We start with a 66-residue minibinder whose second and third helices lie against a Xaa-Pro dipeptidyl-peptidase-like domain-containing protein from Chloroflexota.

Here is the target: MTKSQRNISFTNGDITLEGVLHLPNDGDSLPAVVICHPHPRHGGDMDNAVVSALVRYLGEAGIAALRFNFRGVGLSEGSFDEGSGEISDAVEALSFLSLQDEVDPSRIGLAGYSFGAAVALIASTYGEVTQAIASIACPSRVFNEMGAHEMLHPKLLICGEFDHDFPAAQFGFLAKRFSDPKQIELIQGADHFFANSLDVIGELTGNFFQEWLCQQYQGKVQ

And here is the starting design: SIAEETRALFDLIKDKMDPEDAKLFEKELKNYEDSDEDLDEQYEFLLETLIEVMEDLIEEEEENNQ

Modelled complex:
């Protein structure tokens, strides 16, 4: 099995966004995940350590990954738009990924970290492309709002035990409000940055998407 | 203080909360109370959450009592 990657670009309205499509093998109907990076002020771009860990563990699970830079980041055109434009960018990234020859458009997931988690949760409500969602250290206010939505696709919800921007007790309470199916993970010893837990969150995320994008159930007759 | 308000509200409702939620809140409050850091913002997050818990408990009681 031969891993590969290629630089890609796609448009959103009048702007062009840059990214990297990672292919875990030579397959031609792969499950795939778009990964949304954190806020630029926290070192946020597609090369972020959490983003890179997700790419690695998705690849080990046989899942393609698209990491991309939001508007105004790196070589992506435009400027930071306080969430609204970035949600649109994620929706276009999903559309782009669904049209790739190597990708099965019925098996696409969406993941994000910090600001990117907020974008991912919101963008997952647009259209029918997203089949499973992973949220890592989402800002508490967006997380609370999204918990009130009826979100029927599987959700992985991760936060660090010592994340000062989202206390563990608050996370535990609010995560229960999300509709099933959901998987709630509070990472022991981790803060907002997961410096010593990148393998843990990568493995959790890879296993989650493998279950929901790769598994064929006999009981799932539809 | 917000620390005192948060502890007071938690102590008021903790016996009616989901036991796992109460354990997490108690652990976190003890960690904050033992810290020398300025945690006012973190206490605000916890207090807001406890107010929501209290509102949920009141709503459940009203529904059960008709």
């Amino acid at each position: 099995m031969t891993k590969s990657q290629r630089n890609i670009s796609f448009t959103n309205g009048d702007i062009t966004l840059e990214g990297v499509l990672h292919l875990p093998n030579d397959g031609d109907s792969l499950p795939a995940v778009v990964i949304c990076h954190p806020h630029p002020r926290h070192g946020g771009d597609m090369d972020n350590a959490v983003v890179s860990a997700l790419v690695r563990y998705l690849g080990e699970a046989g899942i393609a990954a698209l990491r991309f830079n939001f508007r105004g980041v790196g070589l992506s055109e435009g400027s930071f738009d306080e969430g609204s434009g970035e949600i649109s960018d994620a929706v276009e990234a999903l559309s782009f990924l669904s049209l790739q020859d190597e990708v099965d458009p019925s098996r696409i997931g969406l993941a994000g970290y910090s600001f990117g988690a907020a974008v991912a949760l919101i963008a997952s409500t647009y259209g029918e492309v997203t089949q499973a969602i992973a949220s890592i250290a989402c800002p508490s206010r967006v997380f609370n709002e999204m918990g009130a939505h009826e979100m029927l696709h599987p959700k992985l919800l991760i936060c660090g035990e010592f994340d000062h921007d989202f206390p563990a007790a608050q996370f535990g309470f609010l995560a229960k409000r999300f509709s099933d199916p959901k998987q709630i993970e509070l990472i022991q010893g981790a803060d907002h940055f997961f410096a010593n837990s990148l393998d843990v969150i990568g493995e959790l995320t890879g296993n989650f998407f493998q279950e929901w994008l790769c598994q064929q159930y006999q009981g799932k007759v539809q | 203080s917000i620390a005192e308000e948060t502890r007071a509200l938690f102590d008021l409702i903790k016996d009616k909360m989901d036991p796992e939620d109460a354990k997490l809140f108690e652990k976190e409050l003890k960690n904050y109370e033992d810290s020398d850091e300025d945690l006012d913002e973190q206490y605000e997050f916890l207090l807001e959450t406890l107010i929501e818990v209290m509102e949920d408990l009141i709503e459940e009681e009203e529904e059960n009592n008709q």

Every structure and outcome you will meet comes from computation, with nothing measured at the bench.

At the centre, the binder's Leu24, Phe25, Phe45 and Leu46 gather around the target's Pro167 and Ala169, while binder Glu28 and Gln42 hydrogen-bond to the target's backbone. Further along, binder Thr49 and Val53 cover target Phe173, and salt bridges reach the target's Glu161, Lys176 and Arg177. This is our first running best, and each mutant is built on, and compared with, whichever design holds that place.

## Mutant 1

According to the prediction, E28D+L46G+V53I makes the binder much worse at holding the target. The mutant cannot be placed reliably, so we reason from the old contacts. Aspartate may be too short to reach the backbone of target Ala168 and Ala169, and glycine removes the side chain that lay against target Pro167. We cannot separate those effects from the swap beside target Phe173, and we keep none of the three.

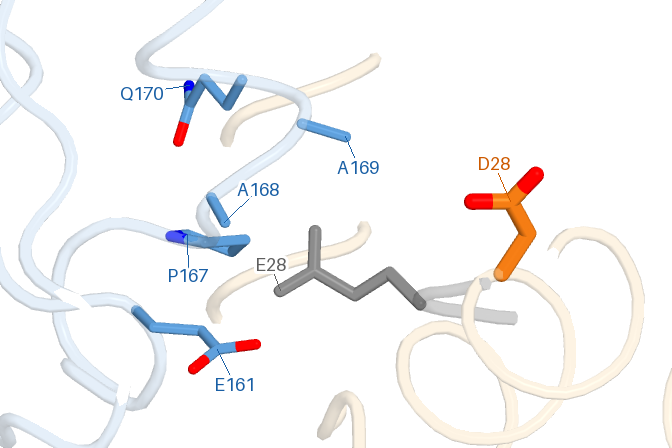
E28D, overlaid on the earlier pose, with the old side chain in gray, the new in orange, and target Glu161 and Pro167 through Gln170 in blue. In every panel, a dashed line is a polar contact in that particular model; the text goes by what most predictions agree on, which may be fewer bonds.

## Mutant 2

With D18Y, predicted binding suffers. The binder's Asp18, in a loop, forms a salt bridge with target Lys176. No trustworthy pose emerges for tyrosine, but losing the negative charge or adding a bulky ring could be the cost. Aspartate stays.

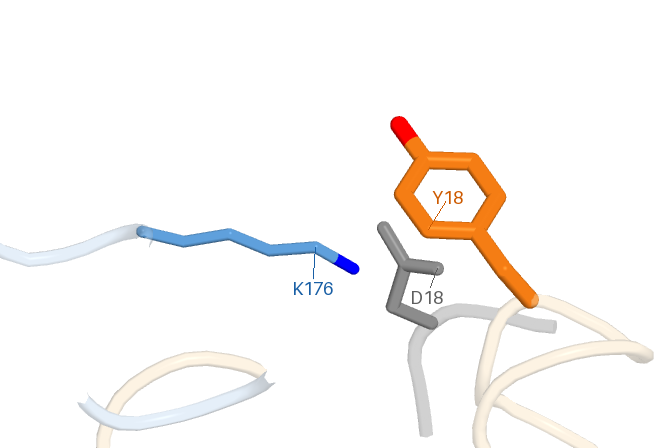
D18Y beside target Lys176.

## Mutant 3

If the binder takes on Y32F+E37H, its engagement with the target is predicted to weaken. Binder Tyr32 only grazes target Pro167, as binder Glu37 does target His164. Such faint contacts do not explain the loss, and the mutant's placement is uncertain. We drop both swaps.

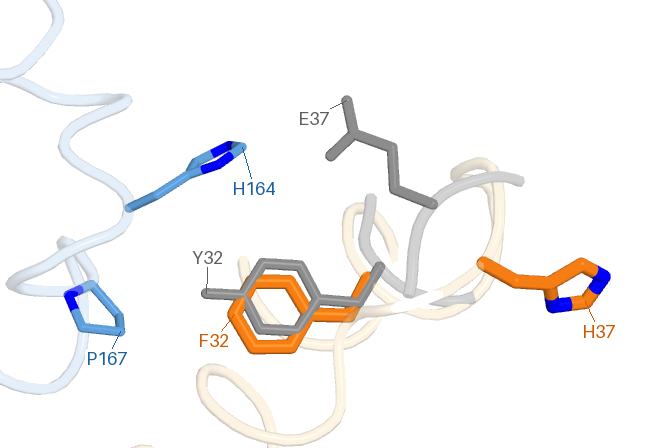
Y32F+E37H, overlaid on the earlier pose, near target His164 and Pro167.

## Mutant 4

With L46I in place, the binder's hold is expected to loosen. Leu46, on the binder's third helix, rests against target Pro167. Isoleucine is just as greasy but branches nearer the backbone, so shape probably matters here, though we have no dependable pose to check. Leucine stays.

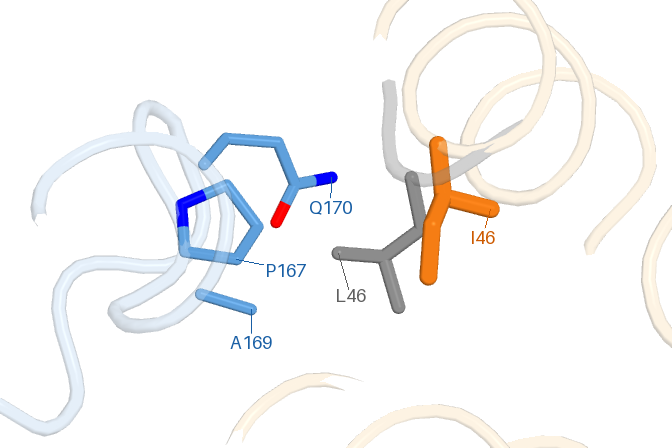
L46I with target Pro167, Ala169 and Gln170.

## Mutant 5

Here is the call for F25W+E28I: computed binding is sharply down. In the running best, both binder positions meet target Ala169. Tryptophan may crowd that spot, and isoleucine's side chain cannot replace glutamate's hydrogen bonds to the target backbone. The mutant finds no settled pose, either swap could be responsible, and we keep neither.

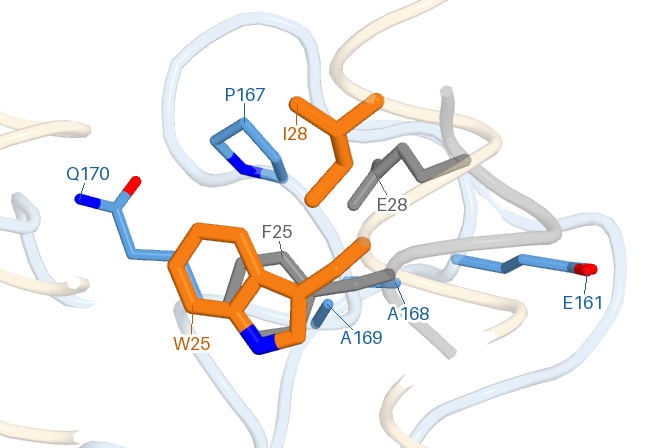
F25W+E28I facing target Glu161 and Pro167 through Gln170.

## Mutant 6

Modelling Q42Y+D56Q suggests far poorer binding. These swaps sit at opposite ends of the third helix's contact face, where binder Gln42 hydrogen-bonds to the backbone of target His164 and binder Asp56 pairs with target Arg177. Both links may be disturbed, but without a convincing pose that remains an inference. The starting design is still the running best.

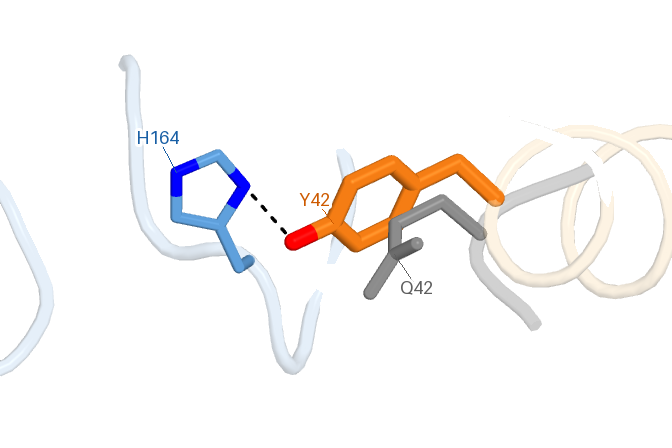
Q42Y next to target His164.

## Mutant 7

The prediction is that F45L makes the binder better at holding the target. Phenylalanine touches both Asp165 and Pro167 of the target, whereas leucine keeps only the proline. Perhaps the smaller side chain fits that nonpolar ring without pressing on a charged neighbour. Notice that touching more residues need not help. This mutant becomes the running best.

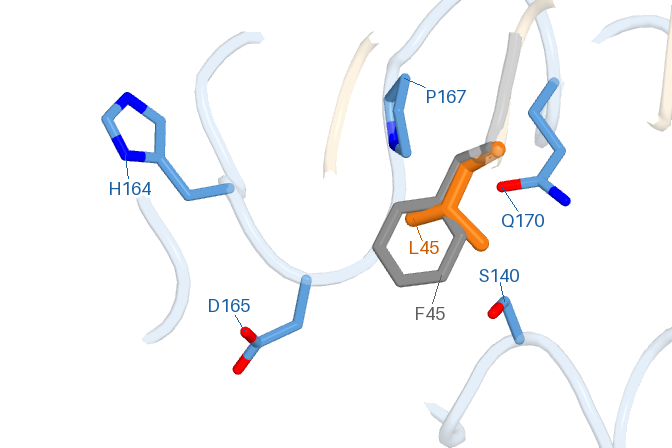
F45L among target Ser140, His164, Asp165, Pro167 and Gln170.

## Mutant 8

As for E28G+L45F, predicted binding suffers badly, and no reliable pose is found. One swap restores the less favored phenylalanine beside target Pro167. The other strips away the binder side chain that hydrogen-bonds to target Ala168 and Ala169, and glycine may also loosen the helix. The running best stands.

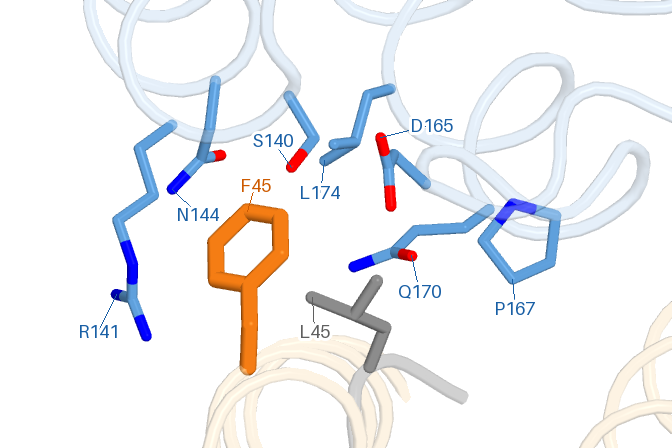
L45F with surrounding target residues, including Asp165, Pro167 and Gln170.

## Mutant 9

Give the binder D18A+E52K, and its modelled engagement is impaired. Binder Ala18 hardly reaches target Lys176, although binder Glu20 picks up a salt bridge there. Binder position 52 loses its hydrogen bond to target Asn144 and its salt bridge to target Arg177. The new lysine lies against target Phe173 but brings a positive charge close to that arginine, a plausible penalty. We discard the pair.

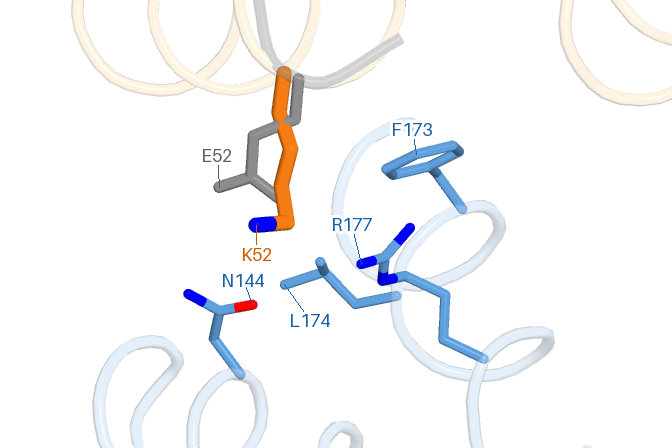
E52K near target Asn144, Phe173, Leu174 and Arg177.

## Mutant 10

With D11E+L39Y+E52M present, the predicted hold tightens. Binder position 11 still makes no lasting contact, and position 39 still just brushes target His164. Binder Met52 trades glutamate's polar links for packing against the target's Phe173, Leu174 and Arg177. A flexible, uncharged chain plausibly suits that largely nonpolar patch, though no mutant tests it alone.

Elsewhere, binder Gln42 gains contact with target Pro167, while binder Glu28 loses its packing against target Ala169 and binder Thr49 its hydrogen bond to target Gln170. All three swaps go forward.

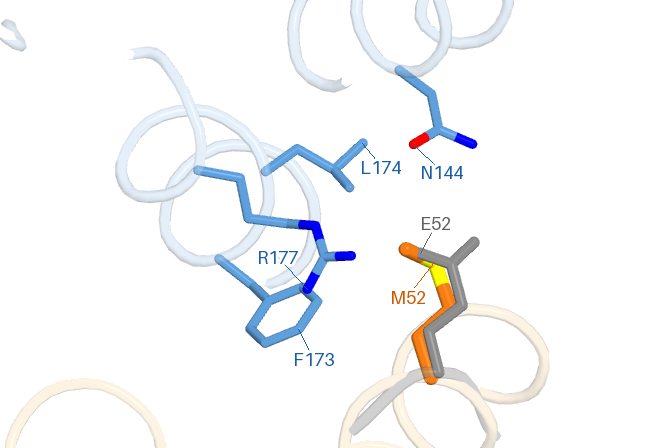
E52M near target Asn144, Phe173, Leu174 and Arg177.

## Mutant 11

The call for E28T+D38N is that predicted binding goes up. Where binder Glu28 spans target Pro167 through Ala169, threonine concentrates on Ala169, hydrogen-bonding to its backbone and nestling against it. A hydroxyl paired with a methyl may be the attraction: aspartate, isoleucine and glycine lack that combination, though each arrives with other swaps, as threonine does. Binder position 38 has no steady contact either way, and binder Asp21 gains packing against target Lys176. We carry both swaps forward.

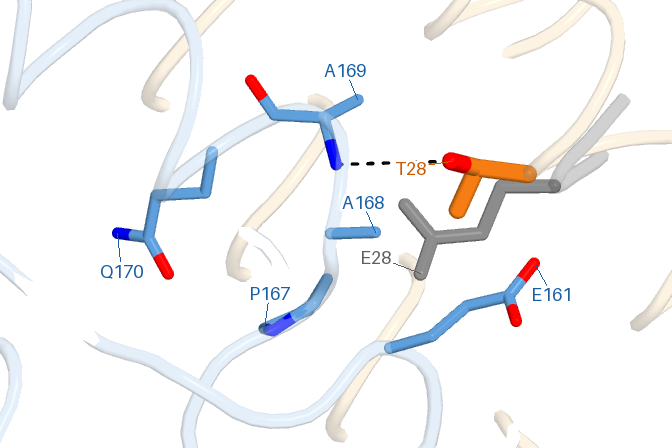
E28T beside target Glu161 and Pro167 through Gln170.

## Mutant 12

Modelling N31R+V53A suggests better binding. Binder position 31 leans on target Phe162 before and after, and binder position 53 likewise stays on target Phe173, so the contacts do not explain the gain. Arginine can lie well along an aromatic ring, and both new residues favor helices more than the old ones, but those are only possibilities. Both join the running best.

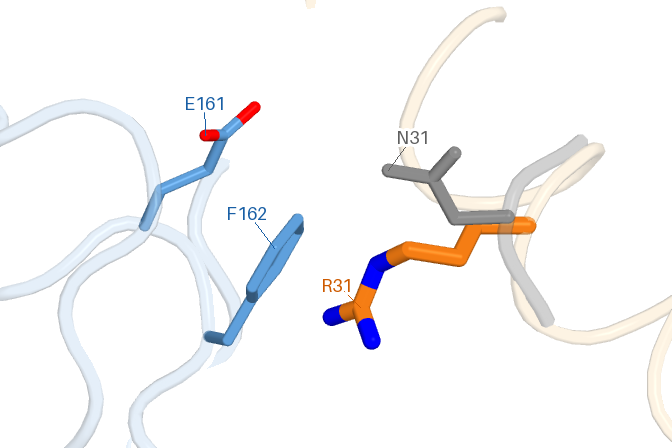
N31R with target Glu161 and Phe162.

## Mutant 13

According to the prediction, F25Y+Q42D leaves the binder far worse at holding the target. In the running best, binder Gln42 hydrogen-bonds to both backbone and side chain of target His164 and touches target Pro167. Aspartate is shorter and would put a negative charge near target Asp165, while tyrosine adds a hydroxyl to the ring resting on target Ala169. Either could hurt, and no credible pose settles the question. We keep neither.

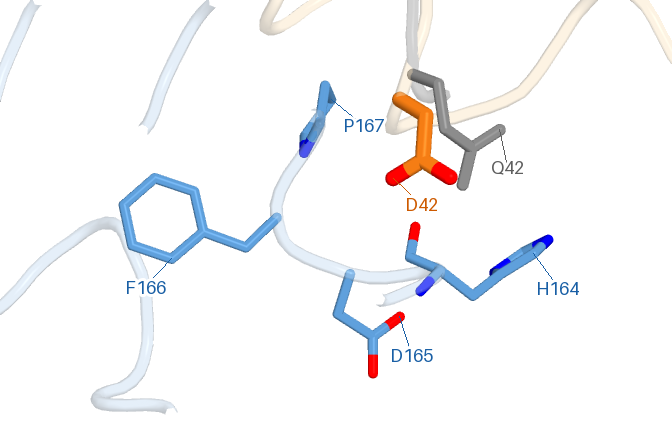
Q42D, overlaid on the earlier pose, with target His164 through Pro167.

## Mutant 14

With L24I, computed binding suffers. Binder Leu24 reaches the target's Ala168, Ala169 and Leu186. Isoleucine keeps the alanines but misses Leu186, which suggests that leucine's branching farther from the backbone supplies useful reach. Leucine stays.

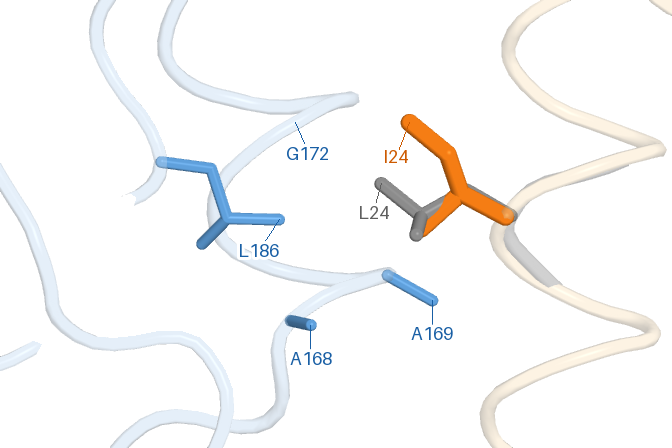
L24I with target Ala168, Ala169, Gly172 and Leu186.

## Mutant 15

If the binder takes on K30S+L57I, its engagement is predicted to stay about the same. Neither position holds a persistent contact with the target before or after, which fits that result. The running best is unchanged.

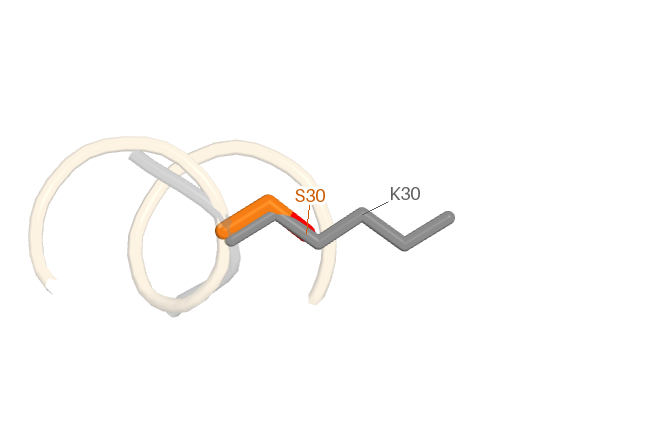
K30S, with no target residue close enough to be drawn.

## What this target asks for

The best design overall comes from mutant 12 and carries D11E+E28T+N31R+D38N+L39Y+F45L+E52M+V53A. It is predicted to bind far better than the start, with a confidently modelled interface.

Here is its sequence: SIAEETRALFELIKDKMDPEDAKLFEKTLKRYEDSDENYDEQYELLLETLIMAMEDLIEEEEENNQ

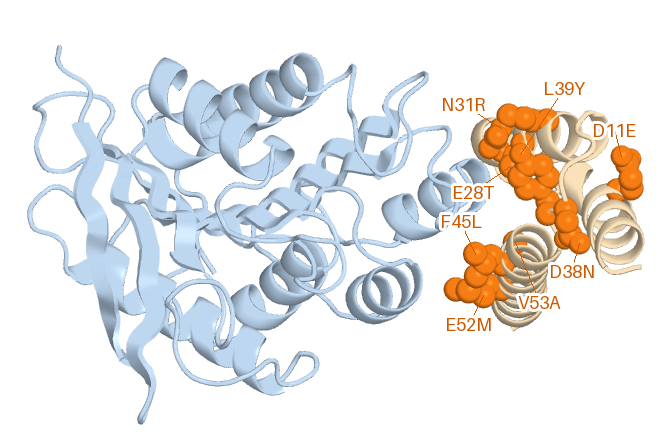
The whole final complex, with the target in pale blue, the binder in pale orange, and side chains that differ from the start as orange spheres.

The predictions favor a closely fitted nonpolar centre: binder Leu45 and Leu46, alongside Tyr32, on target Pro167, binder Phe25 on target Ala169, and binder Leu24 reaching target Leu186. Beside it they favor neutral side chains that hydrogen-bond to the target's backbone, with binder Thr28 meeting Ala169 and binder Gln42 meeting His164.

Around target Phe173, the favored design uses its uncharged Thr49, Met52 and Ala53, and it lays Arg31 against target Phe162. Charges are matched at the edges: binder Asp18 and Asp21 with target Lys176, binder Asp56 with target Arg177, and binder Lys27 with target Glu161.

On the evidence of single swaps, the predictions argue against isoleucine at binder positions 24 and 46, phenylalanine at 45 and tyrosine at 18. More tentatively, since these swaps come in groups, they argue against glycine in the contact helices, larger rings at 25, replacing Gln42, neutralizing Asp56, and placing a positive charge beside the target's Arg177.